The target was a B30.2/SPRY domain-containing protein from Oscillibacter.

Target sequence: MGECILAGHPQGGKIGDGTYTGDGQATRTISLGVTPKWVLVFDTKGRTAQYIYTSSGYRPNAYYGGLAITGSPSTAVSIVDGGFAVAYVDDTYGDDICTNYSGQAYNYIYGT

Starting minibinder sequence: GRPFEIEYFEEVDEYGIKSKNADVRSKKDPNYVYLYLKAWKDGGILNMLMEPSDLSEEMLKIIREASSEFIEKKVMQ

Predicted complex (target, then binder):
Amino acid sequence: MGECILAGHPQGGKIGDGTYTGDGQATRTISLGVTPKWVLVFDTKGRTAQYIYTSSGYRPNAYYGGLAITGSPSTAVSIVDGGFAVAYVDDTYGDDICTNYSGQAYNYIYGT
Amino acid sequence: GRPFEIEYFEEVDEYGIKSKNADVRSKKDPNYVYLYLKAWKDGGILNMLMEPSDLSEEMLKIIREASSEFIEKKVMQ
């Protein structure tokens, strides 16, 4: 995991990144050792959601990531003290939450 | 220089929902977009649309730089 400074147009704060492998628990905290202002999670293909065609149109059916901001969680990712929370929810009638799917690798980026 | 340029814009969809958007476009091939970034006012889902293949290290670097710049400059403002 490394730090970087945004190139060409400096911004405040530090940018970090990392990876994790889902363990299948319904909820789980990924520790960063710092409370981020925002976190972006995506899978190994750069996806935050998987879309399918349905009778109601082209819609998300699974979330593999998302952008969480302090006070403003995404569907599948939320900021907690010292890191962020991810989930696995298999919802028969709704969208699956797959930011902690067992065996799935994820990437994340965060700002402090 | 970096291998991409970012074009920022806003959209309003057919239901009146406003989003902040960025196209992360190749400098070498202007018809090629590395990724599409979209965020809604309440911190919504960053919708990344890319090749459906495993990310190379080069693509990860592009995603990290472009996404963090978009979030810091447009979303967090």

All structures and binding effects described here are computed estimates that only experiments could confirm.

## Round 1: Met76→Leu

With Met76→Leu in place, the binder was predicted to hold the target about as tightly as before. Met76, in a loop at the binder's C-terminal end, packed against the target's Trp38 and Ile69, and leucine reached both. One flexible hydrophobic side chain apparently stood in for another. The mutation was not kept.

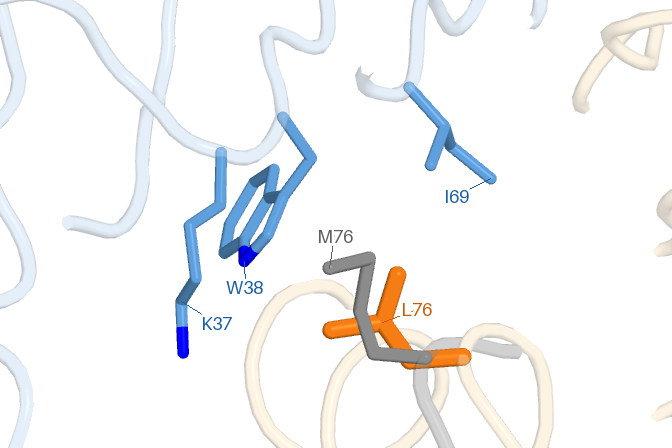
Met76→Leu, with the old side chain in gray, the new one in orange and the target's Lys37, Trp38 and Ile69 in blue. Only one of the repeated predictions is pictured each time, with dashes for its possible hydrogen bonds; the description keeps to bonds found in a majority of the models.

## Round 2: Met76→Trp

Compared with the best design so far, still the starting sequence, Met76→Trp was predicted to reduce affinity sharply. Tryptophan touched the target's Ile69 but lost Trp38, and the binder's Asn47 and Met50 also lost their contacts. Since leucine had been tolerated, the rigid indole ring was probably too bulky to settle between the two target residues.

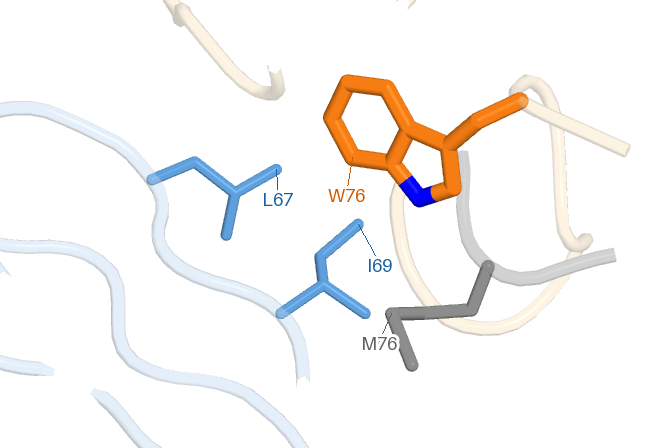
Met76→Trp near the target's Leu67 and Ile69, with the old binder laid onto the new pose.

## Round 3: Asp54→Leu

Predicted engagement of the target by the Asp54→Leu variant was essentially unchanged. Asp54, in the loop between the binder's fourth strand and its helix, formed a salt bridge with the target's Lys45. Leucine only grazed that lysine and the neighboring Thr44. The bridge seemed dispensable, as charge pairs often are when water competes for both partners. Asp54 stayed.

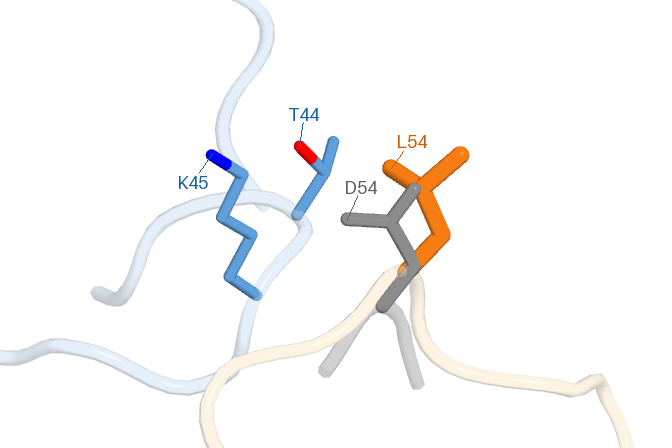
Asp54→Leu beside the target's Thr44 and Lys45.

## Round 4: Pro52→Glu

I'd call Pro52→Glu neutral for predicted binding. Pro52, on the binder's fourth strand, hardly reached the target's Lys45, and glutamate formed no salt bridge with it despite the complementary charge. Elsewhere, the binder's Asp54 gained a hydrogen bond to the target's Thr44, while its Asn47 and Met50 lost contacts. The mutation was set aside.

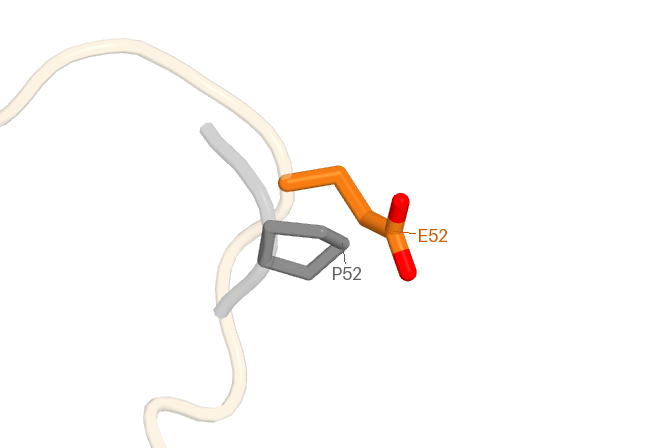
Pro52→Glu, with no target residue close enough to be drawn.

## Round 5: Leu60→Tyr + Ser68→Glu + Ile71→Val

For Leu60→Tyr + Ser68→Glu + Ile71→Val, the predicted verdict was a loss. All three positions lay on the binder's helix. Tyr60 kept leucine's contact with the target's Phe42, and added packing on Asn107 and a hydrogen bond to Asp17. However, Glu68 lost serine's contact with the target's Trp38, and the shorter Val71 no longer reached the target's Leu40. Thinner hydrophobic packing may have outweighed the new bond, though no single mutation could be blamed.

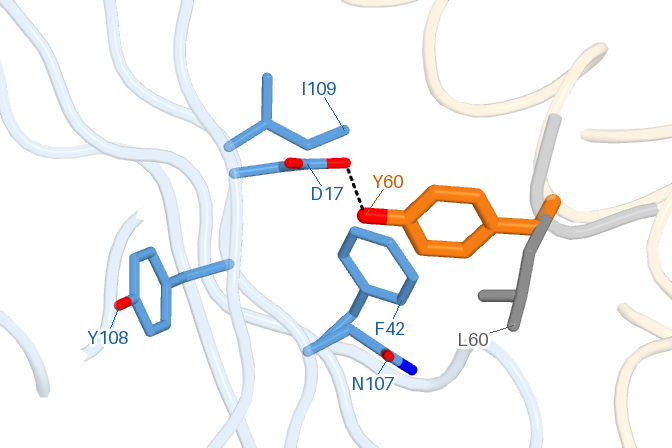
Leu60→Tyr among the target's Asp17, Phe42, Asn107 and Ile109.

## Round 6: Glu72→Asp

Once Glu72→Asp was introduced, the binder was expected to hold the target more loosely. Glu72, on the helix, packed against the target's Ile15 and Trp38 and hydrogen-bonded to the latter. Aspartate, one methylene shorter, kept the bond but lost both packing contacts. With the charge unchanged, this suggested that glutamate's carbon stem mattered in its own right.

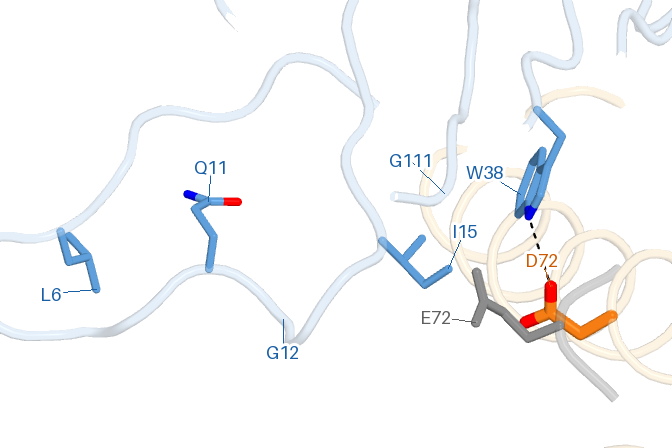
Glu72→Asp near the target's Ile15 and Trp38.

## Round 7: Ile45→Met + Glu65→Leu + Ser68→Asn

Relative to the best design so far, Ile45→Met + Glu65→Leu + Ser68→Asn was predicted to lower affinity. Met45, on the fourth strand, only brushed the target's Thr48, and helix position 65 made no steady contact before or after. Asn68 still packed on the target's Ile15 and Trp38. A larger polar group may have suited that hydrophobic spot poorly, but the contacts gave no clear explanation.

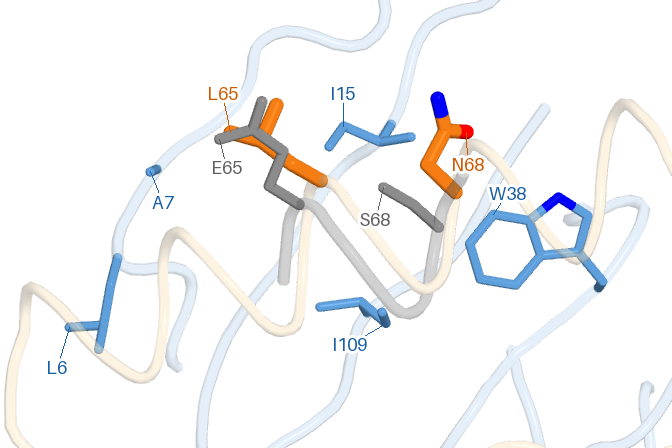
Ser68→Asn and Glu65→Leu, with the target's Leu6, Ile15, Trp38 and Ile109.

## Round 8: Gly44→Val + Ser53→Gln + Ser68→Ile

Modelled engagement of the target by the Gly44→Val + Ser53→Gln + Ser68→Ile variant waned greatly, and the binder took up a different pose. Gln53, in a loop, left serine's place near the target's Thr44 and Lys45 and hydrogen-bonded to the backbone of its Leu67. Neither Val44 nor Ile68 made steady contact. Branched side chains replacing a loop glycine and a small interface serine could each have disturbed the original fit.

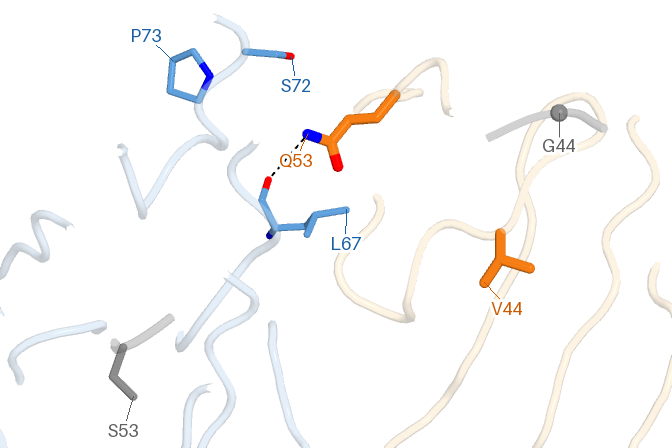
Ser53→Gln and Gly44→Val, with the target's Leu67, Ser72 and Pro73 and the old binder laid onto the new pose.

## Round 9: Leu55→Phe + Glu65→Gln + Val75→Gly

I'd rate Leu55→Phe + Glu65→Gln + Val75→Gly a heavy loss for predicted binding. No reliable arrangement of the complex emerged, so there were no new contacts to read. The binder's loop residue Leu55 had nestled against the target's Phe42, Thr44, Lys45 and Gly46, with a backbone hydrogen bond to Thr44. Phenylalanine may have crowded that site, or glycine may have loosened the end of the helix. Glu65 had made no steady contact.

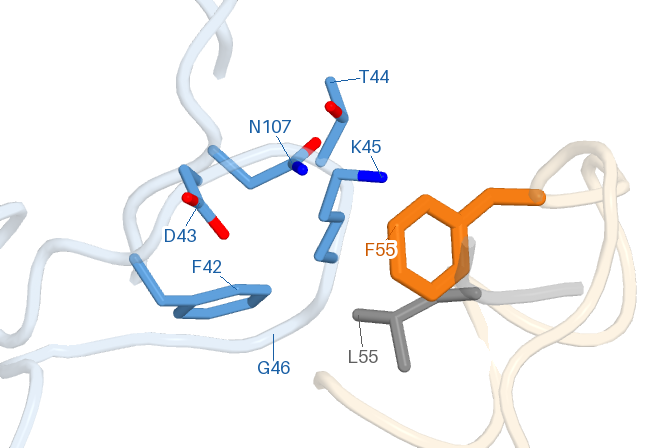
Leu55→Phe beside the target's Phe42, Thr44, Lys45 and Gly46.

## Round 10: Lys73→Gly

For Lys73→Gly, the computed verdict was neutral. Lys73, late in the helix, had only skimmed the target's Gln11, and glycine made no steady contact. This side chain apparently contributed little, and the mutation was not carried forward.

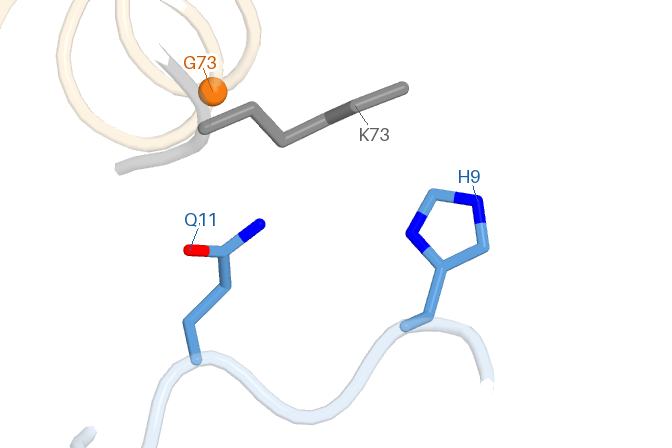
Lys73→Gly near the target's His9 and Gln11.

## Round 11: Glu69→Ala

Carrying Glu69→Ala, the binder was predicted to bind much as before. Neither side chain at this helix position touched the target steadily, and alanine sits comfortably in helices. The small changes elsewhere, a hydrogen bond gained by the binder's Asp54 and a contact lost by its Asn47, brought no net benefit. The starting sequence remained the best design so far.

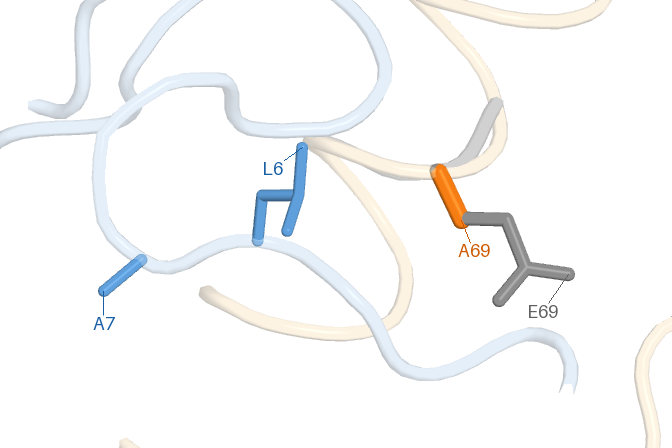
Glu69→Ala with the target's Leu6 and Ala7.

## Round 12: Gly43→Tyr + Ile45→Trp + Glu69→Met

Gly43→Tyr + Ile45→Trp + Glu69→Met was predicted to preserve the affinity of the best design so far. Unlike isoleucine, Trp45 packed against the target's Tyr51 and Pro60. The binder's Met48 also gained contacts with the target's Leu40 and Thr48, while Tyr43 and Met69 made no steady ones. A richer set of contacts thus did not guarantee a better prediction, and the mutations were dropped.

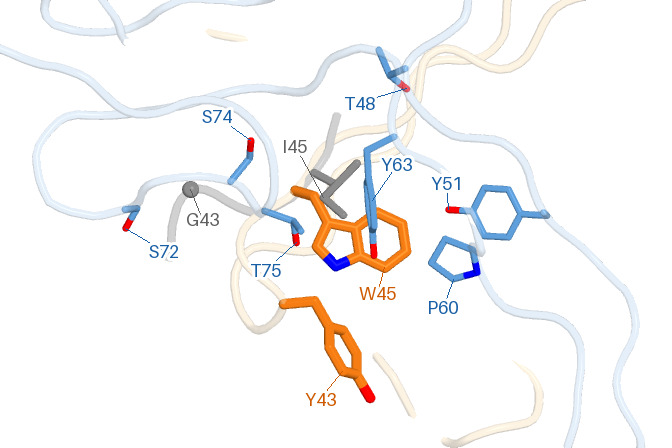
Ile45→Trp and Gly43→Tyr, with the target's Thr48, Tyr51, Pro60 and Ser74.

## Round 13: Leu46→His + Glu65→Gln + Glu69→Gln

Predicted engagement by the Leu46→His + Glu65→Gln + Glu69→Gln variant held steady. On the fourth strand, histidine reproduced leucine's packing on the target's Leu40 and its backbone hydrogen bond to Thr48, a bond that needs no particular side chain. Both glutamines stayed clear of the target. Nothing was kept, but the tolerance of Gln65 made it an unlikely culprit in round 9.

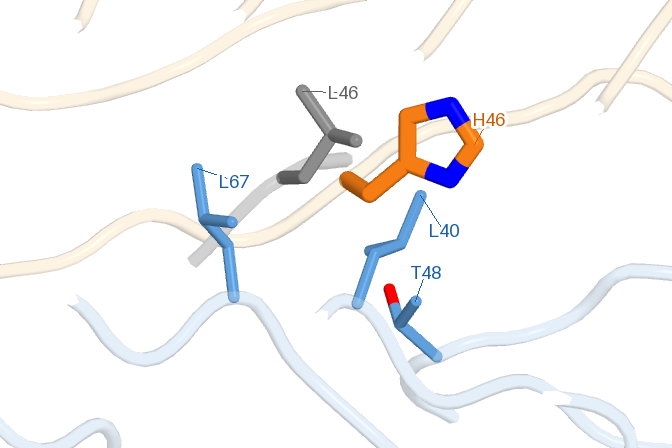
Leu46→His among the target's Leu40, Thr48 and Leu67.

## Round 14: Glu72→Lys

I'd count Glu72→Lys as a loss for predicted binding. Lysine still lay against the target's Ile15, but gave up both the packing and the hydrogen bond with Trp38. Its amine cannot accept a bond from an indole NH as a carboxylate can. Taken with round 6, this suggested that position 72 needed both reach and an acceptor.

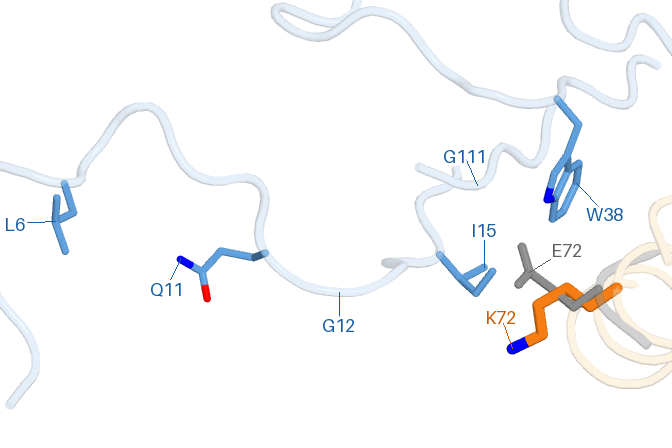
Glu72→Lys near the target's Ile15 and Trp38.

## Round 15: Ile45→Lys

For Ile45→Lys, the predicted verdict was a gain. Isoleucine had made no steady contact, whereas lysine packed on the target's Ser74, and the pose shifted. The binder's Asp42 formed a salt bridge with the target's Arg59. Its Leu46 traded the backbone hydrogen bond to the target's Thr48 for one to Pro73 and gained packing on Ile69, while its Met48 left the target's Phe42 and Gly46.

The benefit probably came from this reseating of the strand, since the lysine formed no salt bridge itself. Its long stem and water-friendly tip may have suited the polar target loop around Ser74. This variant became the best design so far.

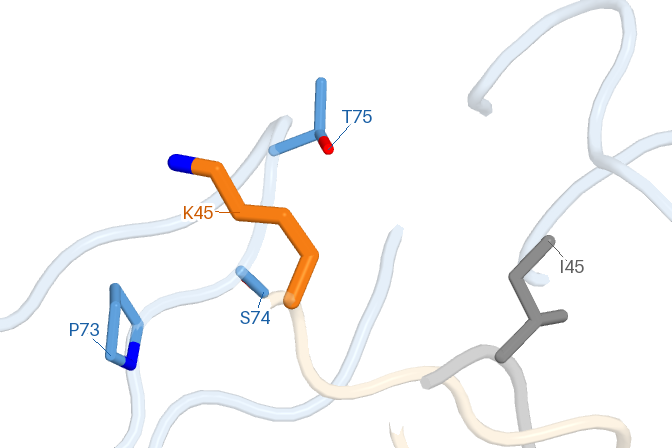
Ile45→Lys beside the target's Pro73, Ser74 and Thr75, with the old binder laid onto the new pose.

## Round 16: Trp40→Tyr + Leu55→Met + Ser68→Ala

Once Trp40→Tyr + Leu55→Met + Ser68→Ala was added to the Ile45→Lys design, the binder was predicted to hold the target more tightly. On the third strand, Tyr40 replaced tryptophan's packing against the target's Tyr51 with a hydrogen bond. In the shifted pose, Leu55 had lost touch with the target's Phe42, and flexible methionine regained it while keeping Thr44, Lys45 and Gly46. Ala68 retained the contacts with the target's Ile15 and Trp38, offering a small, nonpolar, helix-friendly side chain. Any of the three could have helped, and all were kept.

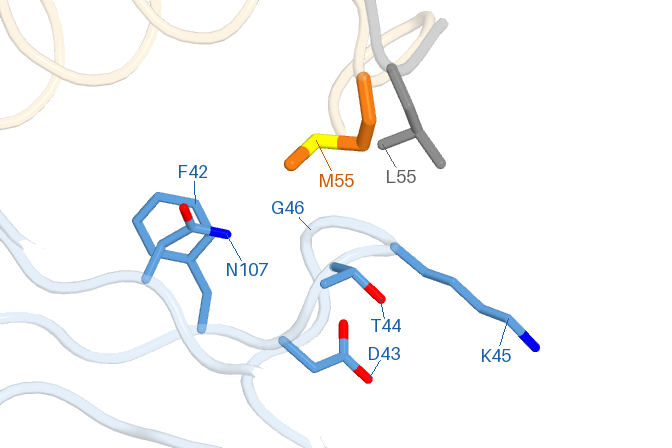
Leu55→Met beside the target's Phe42, Thr44, Lys45 and Gly46.

## The final design and the target's preferences

The best design overall carried Trp40→Tyr + Ile45→Lys + Leu55→Met + Ser68→Ala. It had a confidently modelled interface and was predicted to bind far better than the starting sequence.

Final sequence: GRPFEIEYFEEVDEYGIKSKNADVRSKKDPNYVYLYLKAYKDGGKLNMLMEPSDMSEEMLKIIREASAEFIEKKVMQ

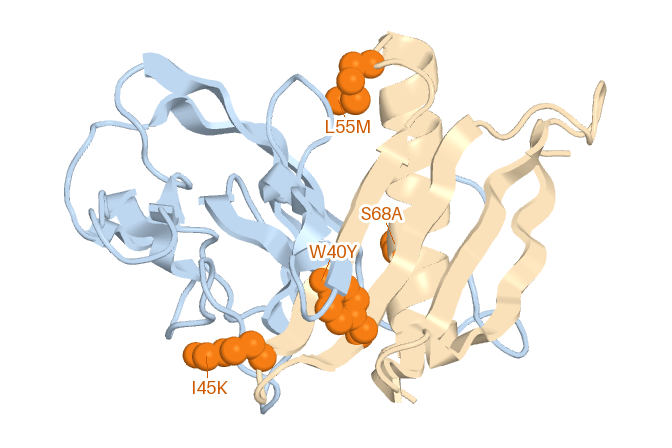
The final complex, with the target in pale blue, the binder in pale orange and the side chains that differ from the start as orange spheres.

The predictions favored hydrophobic cover over the target's Trp38, Leu40, Phe42, Leu67 and Ile69. The binder supplied it through Leu46, Met48 and Met50 on the fourth strand, Met55 in the following loop, and Leu60, Ile63, Ile71, Val75 and Met76 along and just beyond the helix. Around the target's Trp38, the favored side chains were small at binder position 68, glutamate at 72, and methionine or leucine at 76.

Polar links completed the modelled interface: the binder's Tyr40, Asp42 and Arg64 paired with the target's Tyr51, Arg59 and Asp17, respectively. Lysine at binder position 45 was the only mutation to improve the prediction on its own. Changes at binder positions 52, 54, 69 and 73 made little difference in the starting pose.

The predictions argued against tryptophan at binder position 76 and against shortening Glu72 or reversing its charge. Larger residues at 68 and phenylalanine at 55 also looked unpromising, although they were only tried alongside other mutations.